# Nanobody design review: a DUF3219 protein from Geomicrobium

The starting design is a 115-residue nanobody directed at a DUF3219 domain-containing protein from Geomicrobium. The target sequence may represent just one domain of that protein.

Target: MIHIKLDDNHIEAMDWAEDDQSIHFTFQVHSNDYHAVTTLLYRQRFLVTIPDQNRSFNGSIINYSTSITNLYEPDQVGTFSLTLQKEGDVHEA

Starting nanobody: QVQLQESGGGLVQAGGSLRLSCAASGSIVSRYTSTWYRQAPGKQREWVATMLLNGRTLYASSVEGRFTLSRDNAKNTVYLQMNSLKPEDTAVYYCNLIRFLDSYWGQGTQVTVSS

This is the structural model for those sequences.
Amino acid sequence: MIHIKLDDNHIEAMDWAEDDQSIHFTFQVHSNDYHAVTTLLYRQRFLVTIPDQNRSFNGSIINYSTSITNLYEPDQVGTFSLTLQKEGDVHEA
Amino acid sequence: QVQLQESGGGLVQAGGSLRLSCAASGSIVSRYTSTWYRQAPGKQREWVATMLLNGRTLYASSVEGRFTLSRDNAKNTVYLQMNSLKPEDTAVYYCNLIRFLDSYWGQGTQVTVSS
């Protein structure tokens, strides 16, 4: 479990996987927040901040998916899966 | 505006138990991911345990099997039951309620475990 930020948005990230070029993680979203999450993901690019590791980097969305099957039911919890490409980890040499 | 009141800290001998409470006002606690962090003097803040929105609990390896999260929705309170306490568990413990848009912190409660 890692606490991160996408810009100013707080996420408790599960299933964290990271290599030199990308990060992958999952997080849970209450149905009341679905529009806010999908609106944020539409931006495509974020400053990713990992406060407890004292690091940050820019990332852009490669892919996301959600476990939510019925967006119209109240009080549901879905899992979003998100993969970001790290920007700036491709240096011009 | 969400406000958190932590309680239940104190001094305890090694092997003892404490139960920390995080009571929320201004919102419903089950709509947030509930996380406990701790910070000892001179150390970085450390993740301890998280209760996810669906009620699943996750623990740091250093506390797994000894600490247990629970939630009482009627009291709008999250609990951290800490058993088999060790001197290395000495820290200020912080409750944190997180949703995608917001993060709220309590003031911290001191836990001191004497050998």

Residues are numbered sequentially along each chain, without an antibody numbering scheme. All structures, and every verdict on whether binding rises, falls or holds steady, come from computation rather than measurement.

The nanobody sits across several target strands and a neighbouring helix. In CDR3, F100 lies among target N9, I11, F27, A36, V37 and L40 and forms a backbone hydrogen bond with target H10. CDR2 meets the strand carrying target Q28, V29 and H30. Binder T33, T35, Y37 and I98 gather around target E12, while binder W47, T50 and L58 cover target M1.

Each trial mutates the current lead, initially this design, and is compared with it.

## Trial 1: N54Q and D102E

Both mutations lengthen a side chain by one carbon. Binder N54 hydrogen-bonds to target Q28 through its backbone and side chain, while D102 only grazes target H10.

The variant is predicted to bind worse and is dropped. It has no reliable modelled placement. A longer amide may overshoot Q28, but the effects of the two mutations cannot be separated.

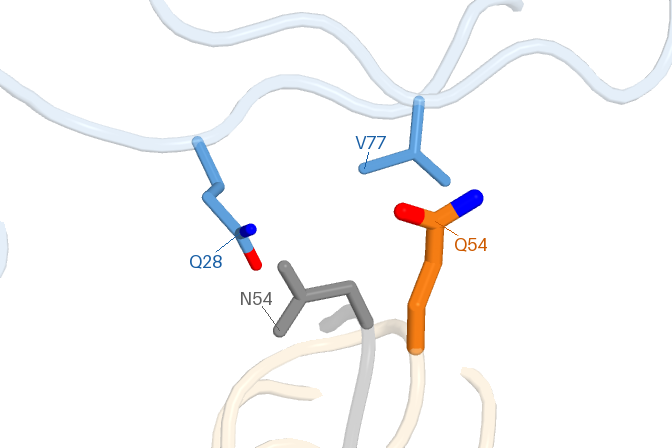
N54Q beside target Q28 and V77, with the old side chain gray, the new one orange and target residues blue. Throughout, dashed lines are the polar contacts of just the one model drawn; only those that persist from model to model count as bonds in the text.

## Trial 2: L53H and N54P

Binder L53 rests against target Q28, V29, H30 and V77. Both it and N54 make backbone hydrogen bonds to Q28.

Together the mutations are expected to reduce affinity, so the lead stands. The binding geometry is uncertain. Histidine brings polarity to a leucine's site, and proline removes a backbone NH and restricts the loop; either could be responsible.

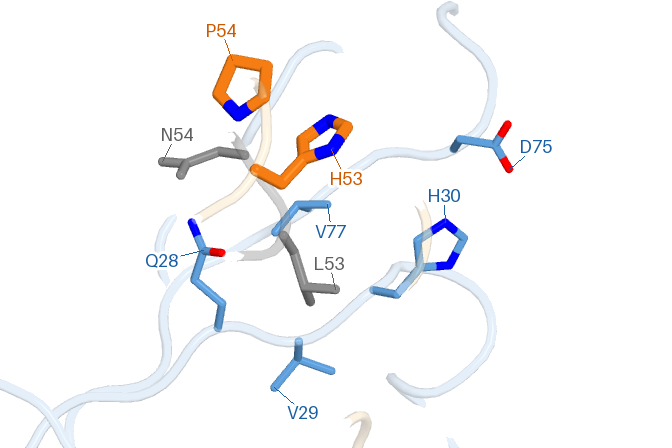
L53H and N54P with target Q28, V29, H30, D75 and V77.

## Trial 3: T50P

Binder T50, at the base of CDR2, touches target M1.

With proline here, the nanobody is expected to be a weaker binder, and T50 is kept. No dependable complex emerges. Proline fits poorly in strands, so it may disturb the support for CDR2.

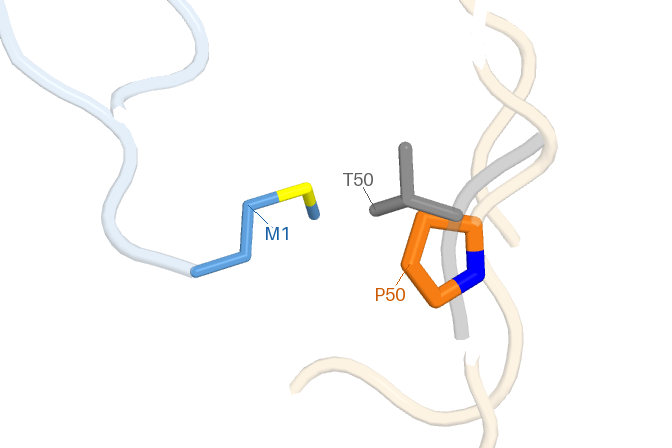
T50P next to target M1.

## Trial 4: R99Y

Binder R99, in CDR3, forms a salt bridge with D33 on the target helix.

The tyrosine variant is predicted to bind far better and becomes the current lead. Y99 lies against target H30 and D33, hydrogen-bonding to D33 and to the H30 backbone. Binder R31 now supplies a salt bridge to D33 and a backbone hydrogen bond to H30, and N54 reaches target V77. The gain probably comes from adding a ring and hydrogen bonds while keeping the acid paired. That apparently outweighs the loss of binder Y37's bond to E12, F100's contact with L40 and L101's with A36.

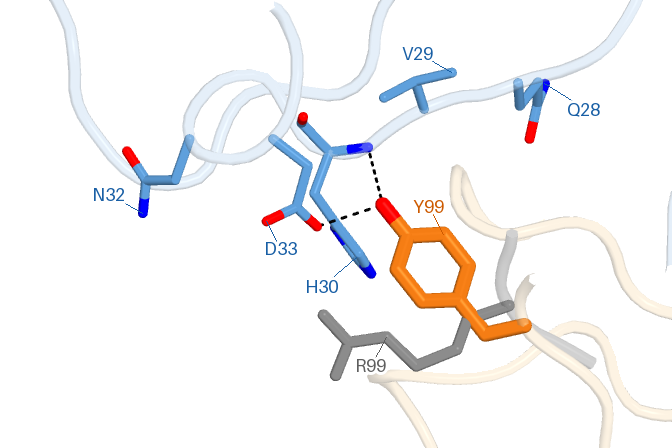
R99Y among target Q28, V29, H30, N32 and D33.

## Trial 5: R31G and F100H

Binder R31, in CDR1, engages target H30 and D33. F100 sits among target N9, I11, F27, V29 and V37, with its backbone bonded to H10.

This pair is expected to reduce affinity sharply and is discarded. The model cannot place the variant with confidence. Glycine cannot make the salt bridge, and histidine is a polar substitute in a mostly hydrophobic site, but the share of each is unknown.

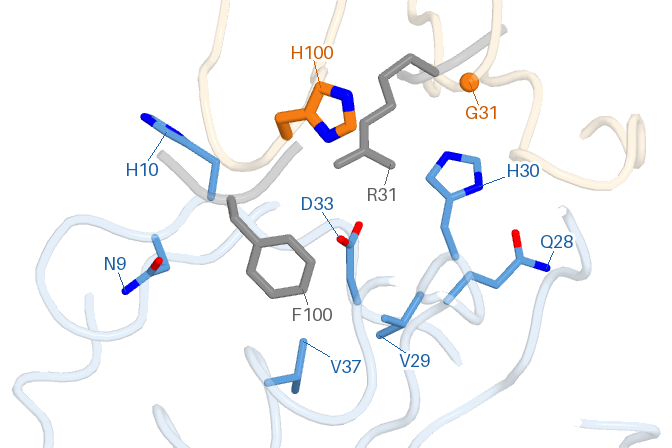
R31G and F100H, overlaid on the earlier pose, with target N9, H10, V29, H30, D33 and V37.

## Trial 6: L101S

Binder L101 leans on target D8 and N9.

Predicted binding is about the same with serine, and the lead keeps leucine. S101 only brushes those residues, while binder R31 loses its packing against H30 and L52 its contact with M14. Leucine's hydrophobic bulk seems to add little beside this polar patch.

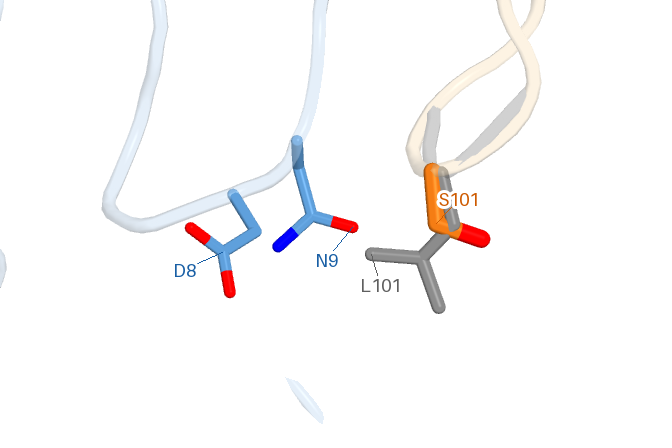
L101S near target D8 and N9.

## Trial 7: N54I

In the current lead, binder N54 contacts target Q28 and V77, with both backbone and side-chain hydrogen bonds to Q28.

The isoleucine variant is predicted to bind worse and is set aside. I54 preserves the backbone bond and the packing but cannot make the side-chain bond. That points to the asparagine amide as a useful partner for Q28.

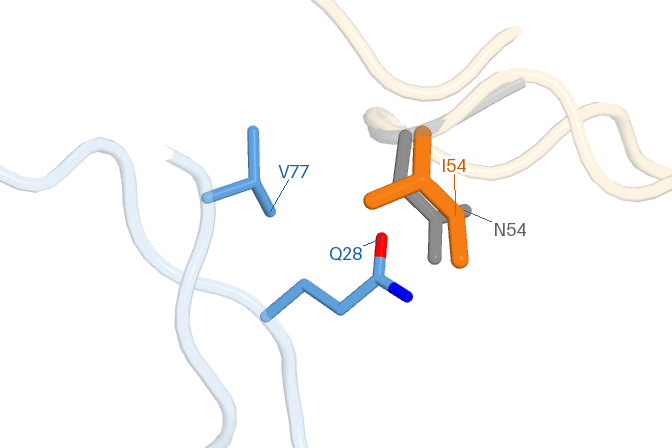
N54I with target Q28 and V77.

## Trial 8: F100N and S103R

Binder F100 occupies the site around target I11, F27, V29 and V37, and S103 touches target H10.

The result is expected to be a much weaker binder, leaving the lead in place. Its position on the target is unresolved. A small polar asparagine would fill the hydrophobic site poorly, although the arginine may also contribute.

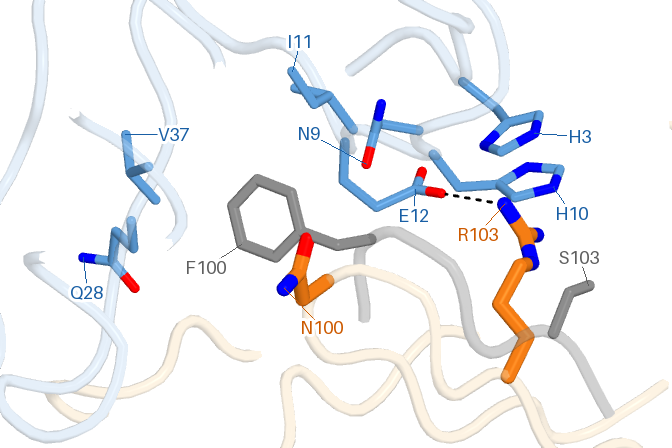
F100N and S103R with target H3, N9, H10, I11, E12 and V37.

## Trial 9: T33N and S103Y

Binder T33, in CDR1, lies against target E12, and S103, in CDR3, against target H10.

The combination is expected to enhance affinity, and both mutations enter the current lead. N33 still contacts E12, Y103 spans target H3 as well as H10, and binder T35 hydrogen-bonds to E12. An aromatic ring plausibly suits the histidines, but this trial cannot credit either mutation alone.

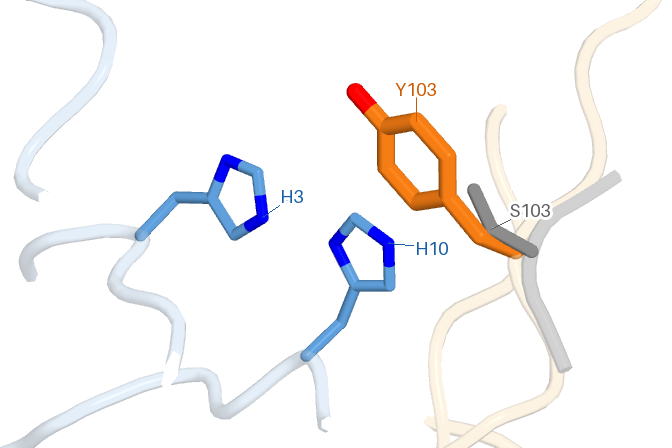
S103Y beside target H3 and H10.

## Trial 10: L52Y

Binder L52, in CDR2, contacts target M1, M14 and Q28.

Tyrosine leaves predicted affinity essentially unchanged and is not adopted. Y52 keeps M14 and trades M1 and Q28 for E12. Meanwhile, binder L58 picks up M1 and I98 picks up H3. The gains and losses appear to cancel.

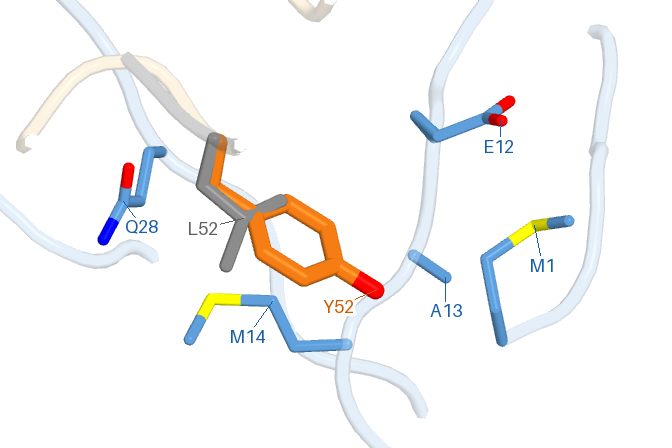
L52Y among target M1, E12, A13, M14 and Q28.

## Trial 11: L53F

Binder L53 nestles against target Q28, V29, H30 and V77, with a backbone hydrogen bond to Q28.

Phenylalanine is predicted to make binding far worse, so leucine stays. Without a trustworthy structure the cause is uncertain. The site may favor leucine's shape over a rigid ring, which would also fit the earlier variant containing L53H.

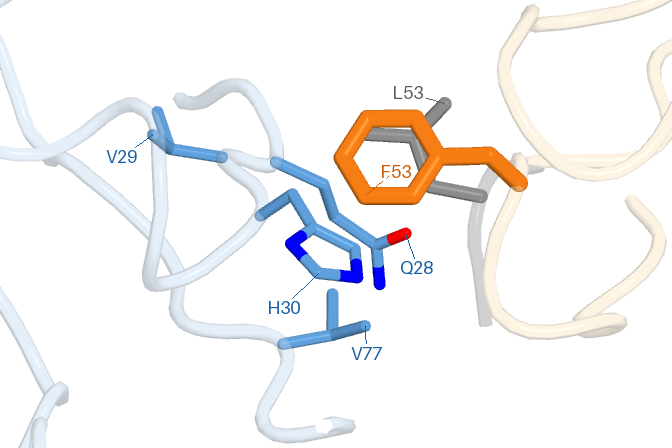
L53F with target Q28, V29, H30 and V77.

## Trial 12: F100P

Binder F100 now contacts target N9, I11, F27, V29, V37 and L40, and retains its backbone bond with H10.

The proline variant is expected to be a far weaker binder and is rejected. No convincing bound arrangement is found. Proline removes both the aromatic ring and the backbone NH, so packing and strand pairing could suffer together. This single mutation supports F100 as an anchor, consistent with the earlier double mutants.

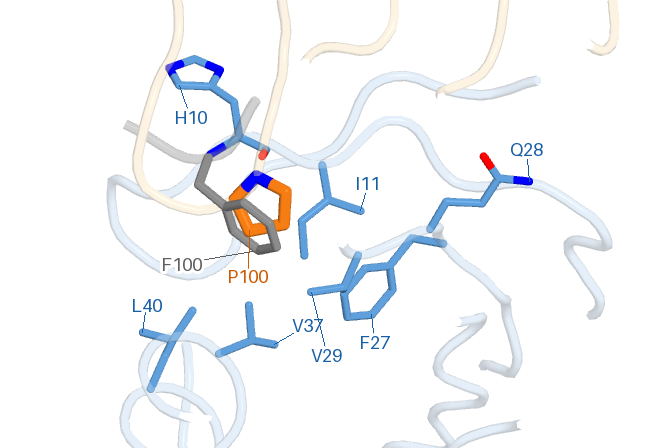
F100P amid target H10, I11, F27, V29, V37 and L40.

## Trial 13: I98S

Binder I98, in CDR3, presses against target H10 and E12.

With serine, the design is predicted to bind better, and it takes over as the current lead. S98 touches E12 and hydrogen-bonds to it, while binder T35 gives up its own bond to that residue. Binder L58 gains contact with target M1. A small hydroxyl side chain is probably a better neighbour for the glutamate than a bulky hydrocarbon.

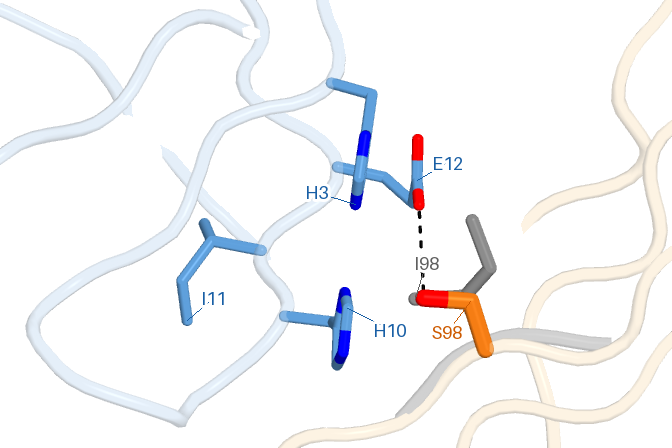
I98S with target H3, H10, I11 and E12.

## Trial 14: Y103Q

Binder Y103 lies across target H3 and H10.

Glutamine is expected to reduce affinity and is not retained. Q103 reaches H10 but not H3, and binder S98 loses its packing against E12. The broad tyrosine side chain seems to cover the histidine pair more effectively.

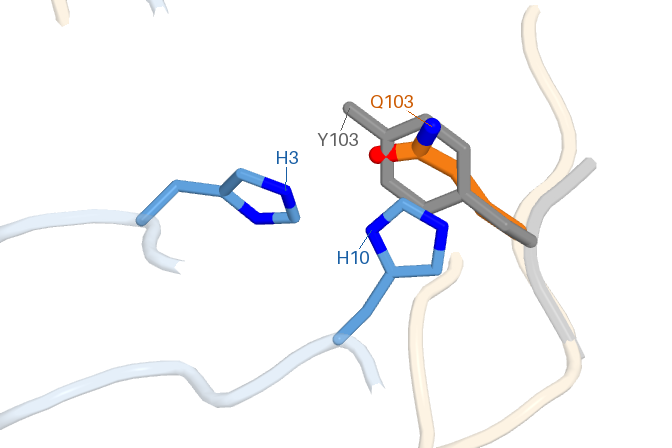
Y103Q next to target H3 and H10.

## Trial 15: L101A

Binder L101 still rests on target D8 and N9.

The alanine variant is predicted to bind far worse, and the lead is unchanged. The nanobody shifts on the target, with the A101 backbone hydrogen-bonding to target Y64. Serine was tolerated here in an earlier lead, so lost bulk alone is an unconvincing explanation. The contacts do not account for the difference.

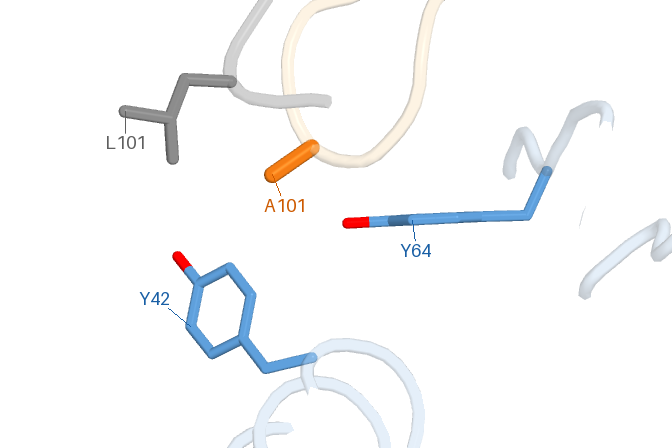
L101A near target Y42 and Y64, with the previous binder overlaid on the new pose.

## Trial 16: L101K

Lysine replaces the same binder leucine, which contacts target D8 and N9.

The variant is expected to bind about as well as the lead, which keeps L101. K101 lies along D8 and forms a salt bridge with it, but no longer contacts N9. Competition from water may limit what this charge pair adds.

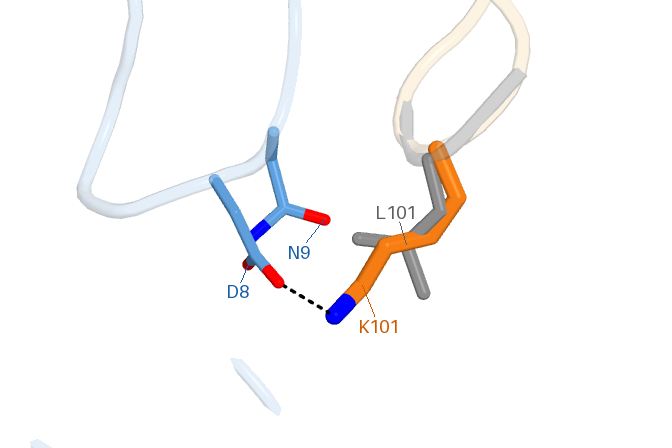
L101K beside target D8 and N9.

## Trial 17: Y103H

Histidine replaces the binder tyrosine that spans target H3 and H10.

A much weaker binder is expected, so Y103 remains. The variant's placement is too uncertain to interpret. As with glutamine, a smaller, more polar side chain may cover the site poorly, and aromatic character alone appears insufficient.

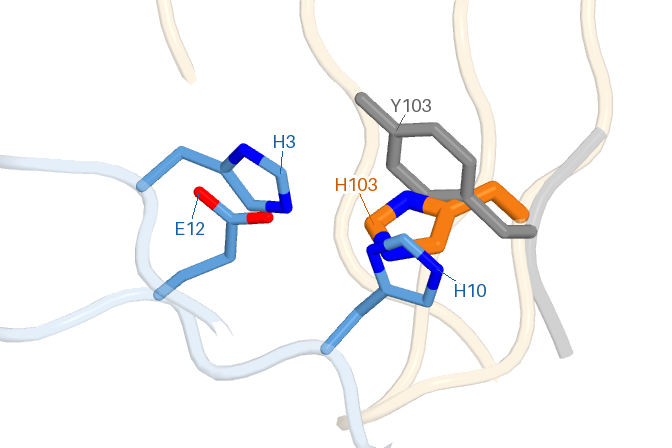
Y103H, overlaid on the earlier pose, with target H3, H10 and E12.

## Trial 18: S30R

Binder S30, in CDR1, makes only glancing contact with target H30.

Predicted binding holds about level, and the mutation is not carried forward. R30 skims target H30 and D75 without forming a salt bridge, suggesting that this position is peripheral.

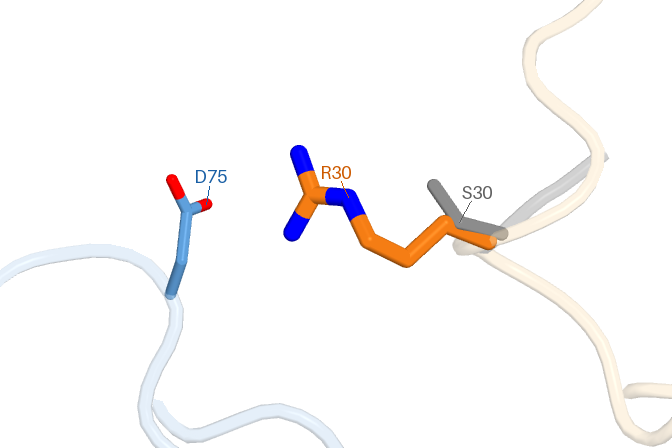
S30R near target D75.

## The resulting design

The best design is the lead from trial 13, carrying T33N, I98S, R99Y and S103Y. It is predicted to bind far better than the starting nanobody, and its interface is modelled with confidence.

Final nanobody: QVQLQESGGGLVQAGGSLRLSCAASGSIVSRYNSTWYRQAPGKQREWVATMLLNGRTLYASSVEGRFTLSRDNAKNTVYLQMNSLKPEDTAVYYCNLSYFLDYYWGQGTQVTVSS

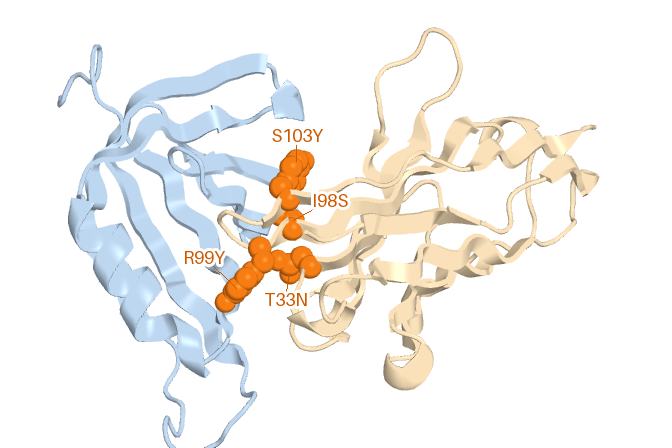
The final complex, with the target pale blue, the binder pale orange and side chains that differ from the start as orange spheres.

## What this target wants from a binder

The predictions favor a hydrophobic anchor surrounded by well-matched polar contacts. Binder F100 fills the site formed by target I11, F27, V29, V37 and L40, with its backbone paired to H10. Beside it, Y99 engages target H30 and D33, while R31 balances the charge on D33. In CDR2, the models favor leucine at 53 against target V29, H30 and V77, and asparagine at 54 to bond with Q28.

Target E12 is best served, among the options tried, by a small hydrogen-bond donor, binder S98. The target's H3 and H10 favor tyrosine at binder position 103 over glutamine or histidine. The separate value of binder N33 is unknown.

Binder positions 30, 52 and 101 allow some variation without a predicted gain, although alanine at 101 fares badly. The predictions argue against proline at 50 or 100, phenylalanine at 53 and isoleucine at 54. Polar replacements at 53 and 100 also look unfavorable, though they were tried only alongside other mutations.